Biochemist: A tyrosine sits in a loop of this target, just past a glutamate and a glycine, offering both a flat ring and a hydroxyl. The protein is an HTH ArsR-type domain-containing protein, possibly just one domain of it, and the binder is a nanobody.

Target: MLEALFGNSTIEKILFTLLVYGEGYALGIAKTFNAPVNRIQQQLRRLENGGIVASRLIGKVRIYSLNPRYPFLKELQAFLTKAYEFIPEKEKEAYYRKRTRPRRAGKPL

Starting nanobody: QVQLQESGGGLVQAGGSLRLSCAVSGISVDEATGYWYRQAPGKQRELVAIIFYDGDEIYADSAKGRFTISRDNTKNTVYLQMDNLKPEDTAVYYCNAREFIDHYWGQGTQVTVSS

Structural biologist: That is the target's Tyr25, which faces the nanobody's CDR2. Numbering runs sequentially along each chain, without an antibody scheme. Every structure and binding outcome here is a prediction from a modelled interface, not a measurement.

Biochemist: Each mutant is built on the running best and compared with it. The nanobody's Phe52, in CDR2, lies against the target's Glu23, Gly24 and Tyr25. Tell me whether F52R affects binding.

Structural biologist: It seems to: predicted binding weakens, and no reliable docking emerges. A flexible, charged arginine probably substitutes poorly for a flat, nonpolar ring against this loop. Phe52 stays.

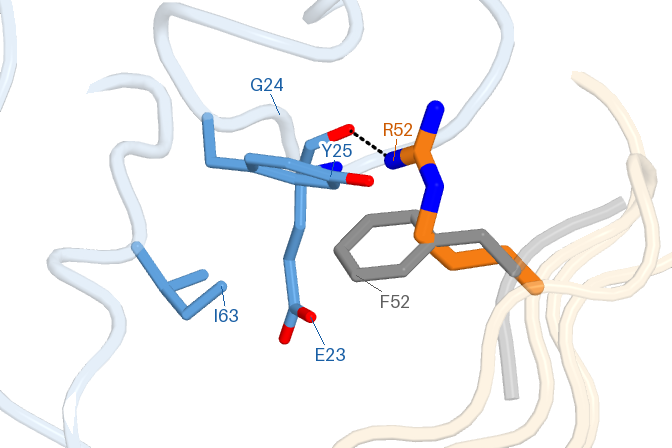
F52R beside target Glu23, Gly24, Tyr25 and Ile63, with the old side chain gray, the new one orange and target residues blue. Each close-up shows one of several predicted models, with close polar atoms joined by dashes; the discussion ignores those that don't recur across predictions.

Biochemist: Tyr53 in CDR2 touches the target's Tyr21 and hydrogen-bonds to its Thr32, while Ile101 in CDR3 meets its Leu19. Predict the outcome of Y53H/I101T on complex formation.

Structural biologist: Complex formation is predicted to be favoured, so both mutations carry forward. His53 keeps Tyr21 but not Thr32, and Thr101 meets the target's Gln77. The nanobody shifts, and its Phe100 leaves the target's Thr81. Smaller side chains may let it settle better, but neither mutation can take the credit alone.

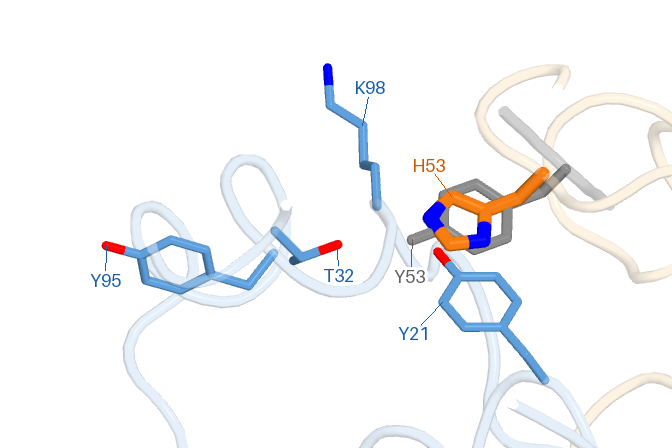
Y53H with target Tyr21, Thr32, Tyr95 and Lys98.

Biochemist: Thr33 in CDR1 hydrogen-bonds to the backbone of the target's Tyr21. The nanobody's Ile58, in CDR2, nestles against the target's own Ile58, Val61 and Ile63. Does T33R/I58F bind less well than the running best?

Structural biologist: Yes, far less well in the prediction, with no trustworthy placement on the target. Both replacements add bulk, so either could crowd a close fit. Neither is kept.

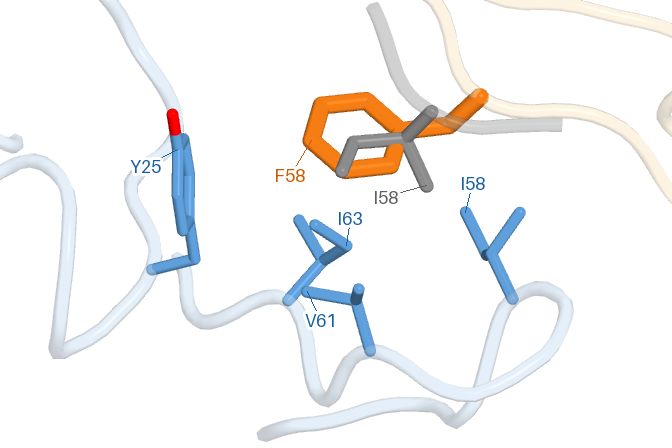
I58F with target Tyr25, Ile58, Val61 and Ile63.

Biochemist: Phe100 in CDR3 contacts the target's Leu19, Val20, Tyr84 and Arg99, and has a backbone-to-backbone hydrogen bond with Val20. Tell me whether F100L affects binding.

Structural biologist: It seems to: modelled binding weakens. The nanobody moves, and leucine only grazes Leu19 and Val20. Being hydrophobic is apparently not enough; the ring's breadth probably helps span this patch. Phe100 remains.

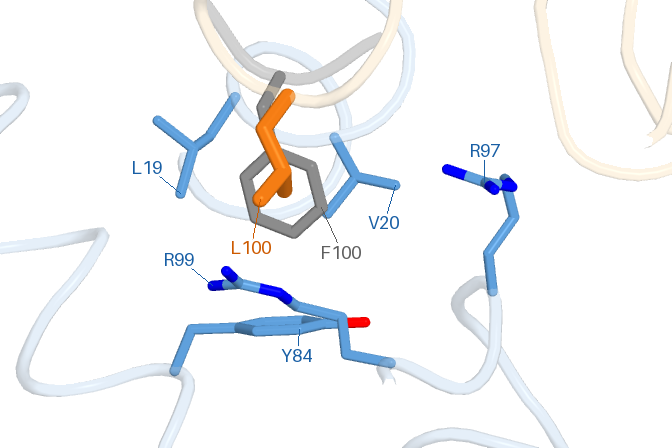
F100L with target Leu19, Val20, Tyr84, Arg97 and Arg99.

Biochemist: Tyr35 in CDR1 rests against the target's Glu23 and hydrogen-bonds to it. Predict the outcome of Y35K/F100L, which also replaces that same CDR3 ring.

Structural biologist: Complex formation is predicted to be disfavoured, and the pair is dropped. In a shifted arrangement, Lys35 forms a salt bridge with Glu23, while Leu100 contacts only Val20. Since F100L was unfavourable alone, the lysine's effect is unclear, but its charge pairing doesn't rescue the mutant.

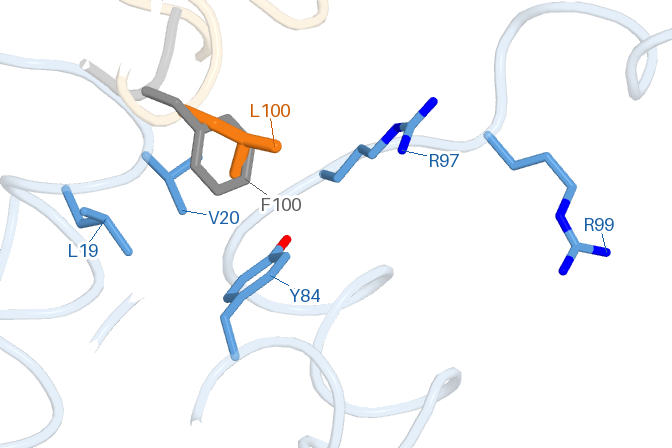
F100L with target Leu19, Val20, Tyr84, Arg97 and Arg99.

Biochemist: In the running best, Phe52 touches the target's Glu23 and Tyr25, and Phe100 still covers the patch around its Val20. Does F52Y/F100E bind less well?

Structural biologist: Yes, it is expected to bind far less well, and no convincing complex forms. Glutamate would put a charge against a largely nonpolar patch, which is probably costly, though the added hydroxyl at 52 may contribute too. Both phenylalanines stay.

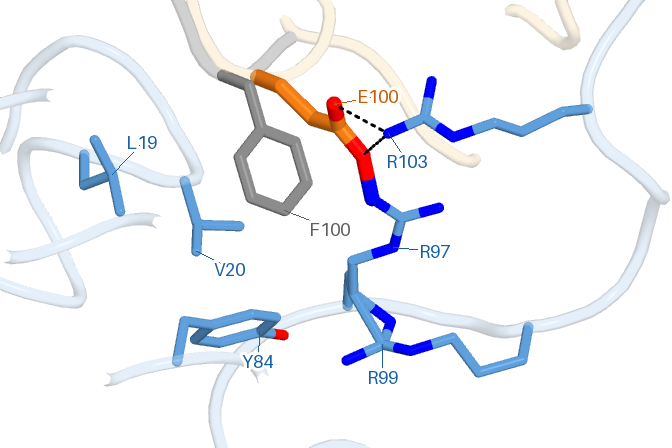
F100E with target Leu19, Val20, Tyr84, Arg97, Arg99 and Arg103.

Biochemist: His53 leans on the target's Tyr21, and Phe100 reaches from its Leu19 and Val20 to Tyr84 and Arg99. Tell me whether H53M/F100I affects binding.

Structural biologist: It seems to: computed binding weakens, so neither is retained. With the nanobody repositioned, Met53 touches Val20 and Tyr21, but Ile100 holds only Leu19. That fits a need for the ring at 100, although methionine's share can't be separated.

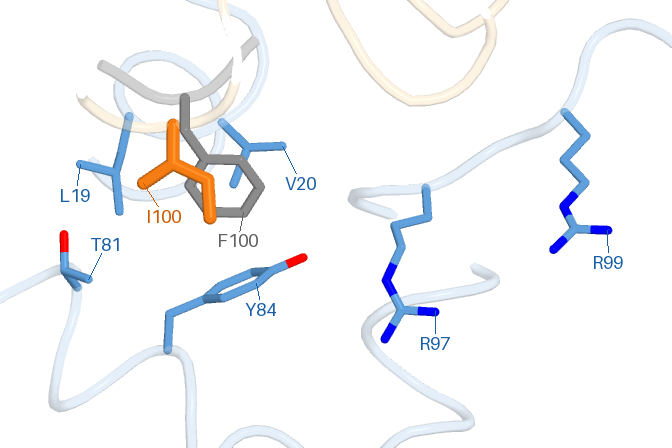
F100I with target Leu19, Val20, Thr81, Tyr84, Arg97 and Arg99.

Biochemist: Arg98 in CDR3 touches the target's Gly22. Predict the outcome of R98Y on complex formation.

Structural biologist: Complex formation is predicted to be favoured, and Tyr98 joins the running best. It lies along the target's Leu19, Val20, Tyr21 and Gly22, hydrogen-bonding to the Leu19 backbone. The nanobody shifts, and its Ile58 loses the target's Ile63. Tyrosine likely suits this helix end because its ring covers nonpolar surface while it also satisfies an exposed backbone group.

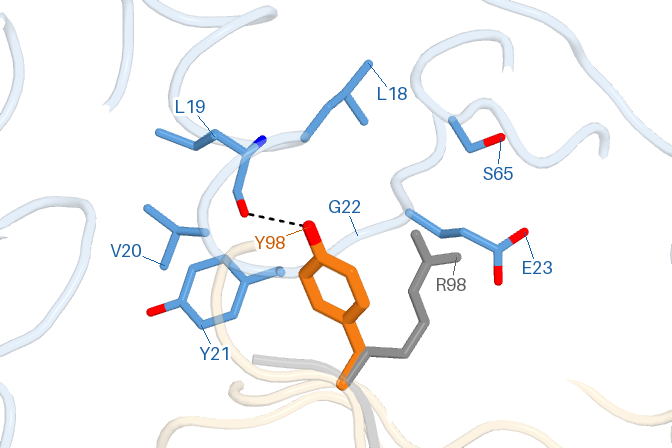
R98Y with target Leu18 through Glu23, and Ser65.

Biochemist: Thr33 still bonds to the target's Tyr21 backbone, and Asp102 in CDR3 makes a salt bridge with its Lys107. Does T33Y/D102Y bind less well than the running best?

Structural biologist: Yes, less well, as modelled. Tyr33 contacts Tyr21 and Glu23 and bonds to the Glu23 backbone, while Tyr102 finds no lasting partner. The nanobody moves, its Phe100 gaining the target's Arg99 and its Phe52 losing Glu23. Bulk at 33 or the lost salt bridge could be responsible. Both are set aside.

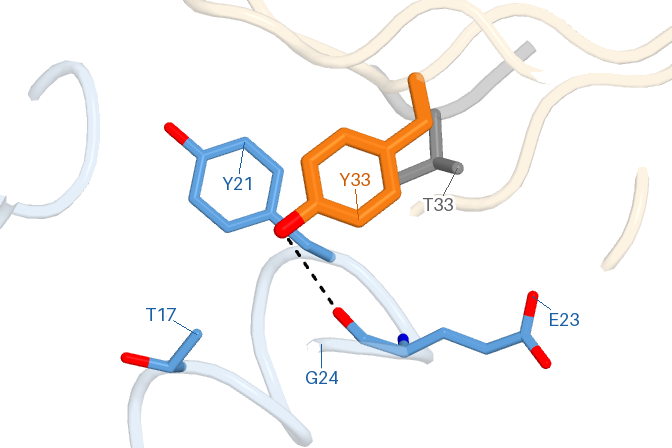
T33Y with target Thr17, Tyr21, Glu23 and Gly24.

Biochemist: Asp56 in CDR2 touches and hydrogen-bonds to the target's Tyr25, and Thr33 has its bond to the Tyr21 backbone. Tell me whether T33N/D56F affects binding.

Structural biologist: It seems to: predicted binding improves, and both carry forward. Asn33 bonds to the backbones of Tyr21 and Glu23, and Phe56 lies against Tyr25 and the target's Val61. As the nanobody resettles, its Asp54 bonds to Tyr25, and its Phe52 trades Glu23 for Gly24 and Ile63. The amide plausibly suits exposed backbone, and the ring a nonpolar surface, but their contributions aren't separable.

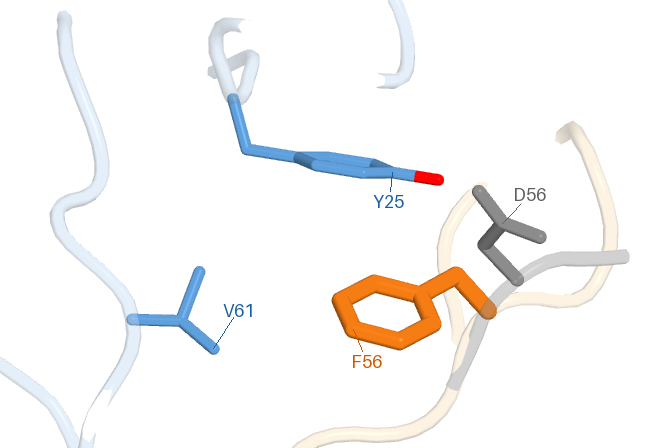
D56F with target Tyr25 and Val61.

Biochemist: In CDR1, Asp30 has no persistent contact, and Glu31 hydrogen-bonds through its backbone to the target's Arg97. Predict the outcome of D30S/E31D.

Structural biologist: It is predicted to leave complex formation essentially unaffected, so the running best stands. Ser30 stays free, and Asp31 touches the target's Arg97 and Lys98. A shorter acid seems tolerated beside this basic loop.

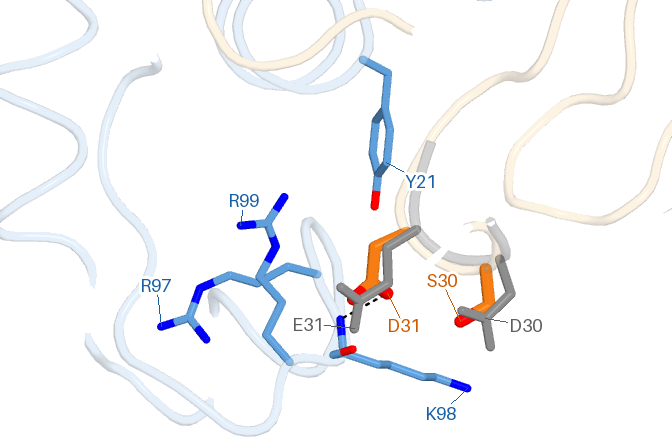
E31D and D30S with target Tyr21, Arg97, Lys98 and Arg99.

Biochemist: Ser28 in CDR1 makes no stable contact, while Phe52 now sits against the target's Gly24, Tyr25 and Ile63. Does S28G/F52Y bind less well than the running best?

Structural biologist: Yes, far less well by prediction, and it is discarded. Gly28 remains out of contact; Tyr52 keeps Tyr25 and Ile63 but loses Gly24. That small change hardly explains so large a drop. Both mutants containing F52Y fare badly, hinting that the hydroxyl fits poorly, but it is never tested alone, and glycine could loosen CDR1.

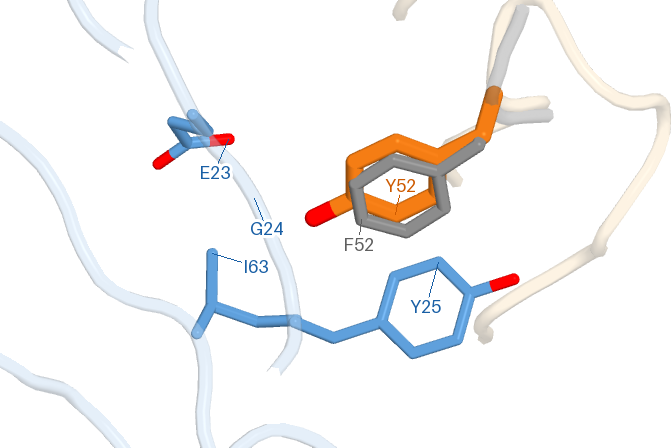
F52Y with target Glu23, Gly24, Tyr25 and Ile63.

Biochemist: Thr101 rests against the target's Gln77. Tell me whether T101L affects binding.

Structural biologist: It doesn't appear to in the prediction. Leu101 touches Leu19 as well as Gln77, and the nanobody's Phe100 picks up the target's Arg99. The extra contact brings no clear gain, suggesting a permissive position. Thr101 stays.

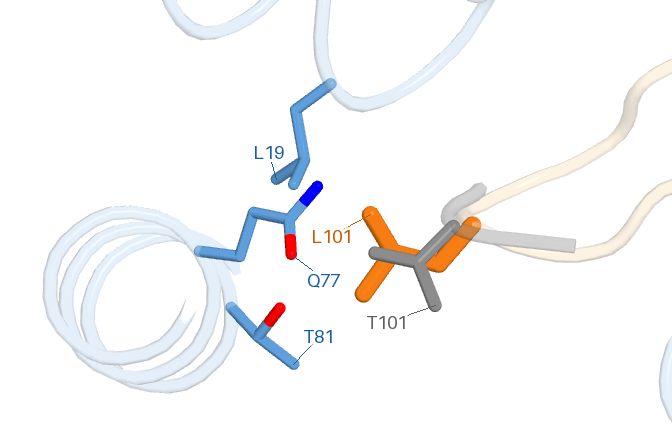
T101L with target Leu19, Gln77 and Thr81.

Biochemist: Tyr35 hydrogen-bonds to the target's Glu23, and Phe52 meets its Gly24, Tyr25 and Ile63. Predict the outcome of Y35F/F52E.

Structural biologist: Complex formation is predicted to be disfavoured, so neither is adopted. Phe35 still touches Glu23 but cannot make the hydrogen bond, although the nanobody's Asn33 gains one there. Glu52 retains only Tyr25 and brings its negative charge close to Glu23. Repulsion, lost nonpolar contact and the missing hydroxyl could all contribute.

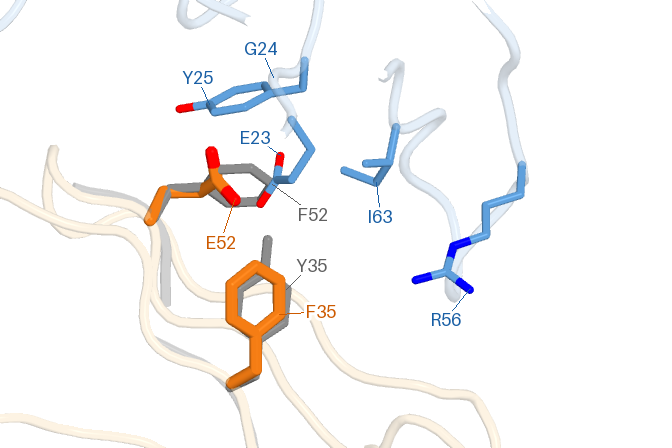
F52E and Y35F with target Glu23, Gly24, Tyr25, Arg56 and Ile63.

Biochemist: Glu99 in CDR3 only brushes the target's Arg97 and Arg103. Does E99R bind less well than the running best?

Structural biologist: No, it is expected to bind about as well. The new arginine bonds to the backbone of the target's Tyr96, while the nanobody's Glu31 loses its bond to Arg97. Tolerating a charge reversal suggests that charge matters little here. Glu99 remains.

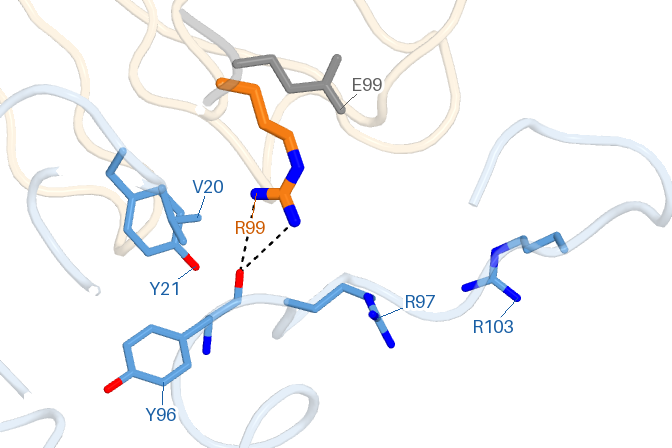
E99R with target Val20, Tyr21, Tyr96, Arg97 and Arg103.

Biochemist: Tyr98 bonds to the target's Leu19 backbone and lies along its Val20, Tyr21 and Gly22, while Thr101 meets its Gln77. Tell me whether Y98H/T101S affects binding.

Structural biologist: It doesn't appear to: computed binding is about the same, and the running best is unchanged. His98 touches only Gly22, and Ser101 skims Leu19 and Gln77. The thinner contacts don't explain that result, and they caution against treating tyrosine's hydrogen bond as essential.

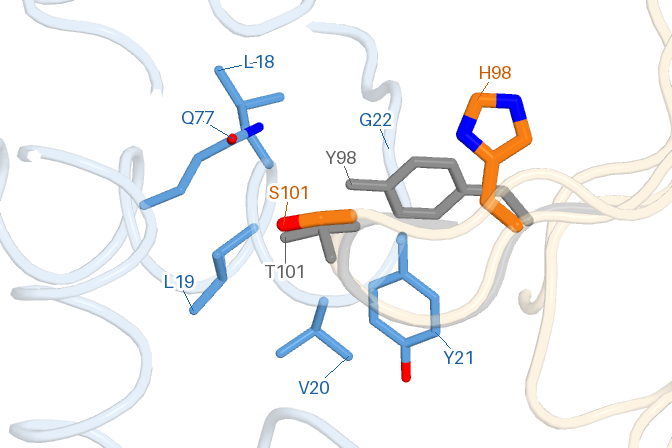
Y98H and T101S with target Leu18 through Gly22, and Gln77.

Biochemist: Which design is best overall, and what does this target want?

Structural biologist: The best carries T33N/Y53H/D56F/R98Y/I101T. It is predicted to bind far better than the starting nanobody, with a confidently modelled interface.

Final nanobody: QVQLQESGGGLVQAGGSLRLSCAVSGISVDEANGYWYRQAPGKQRELVAIIFHDGFEIYADSAKGRFTISRDNTKNTVYLQMDNLKPEDTAVYYCNAYEFTDHYWGQGTQVTVSS

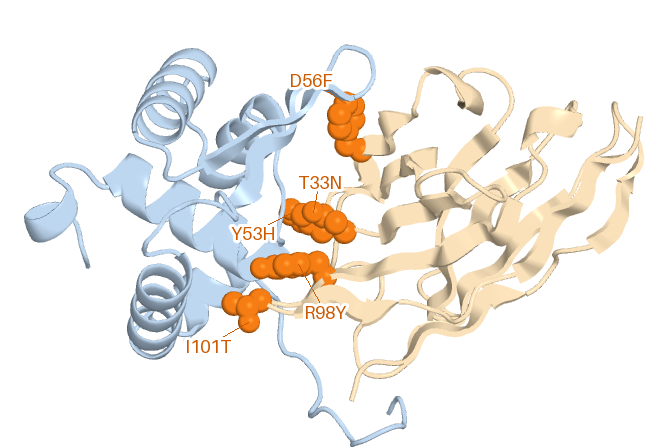
The final complex, with the target pale blue, the nanobody pale orange and side chains that differ from the start as orange spheres.

Structural biologist: The predictions favour nonpolar contact on either side of the target's Glu23. On one side, the nanobody's Phe100 covers Leu19, Val20 and Tyr84, beside a ring at 98, where tyrosine beats arginine and histidine may suffice. On the other, its Phe52, Phe56 and Ile58 cover the surface formed by the target's Tyr25, Ile58, Val61 and Ile63.

Between them, the favoured design uses hydrogen bonds, from Asn33 to the target's loop backbone and from Tyr35 to Glu23, with His53 against Tyr21. Support for these residues, and for Phe56 and Ile58, comes only from paired mutations. Nanobody positions 30, 31, 99 and 101 look forgiving.

The predictions argue against replacing Phe52 with a charged residue or Phe100 with an aliphatic one. More tentatively, they discourage tyrosine at 52, an acid at 100, and bulky side chains at 33 or 58.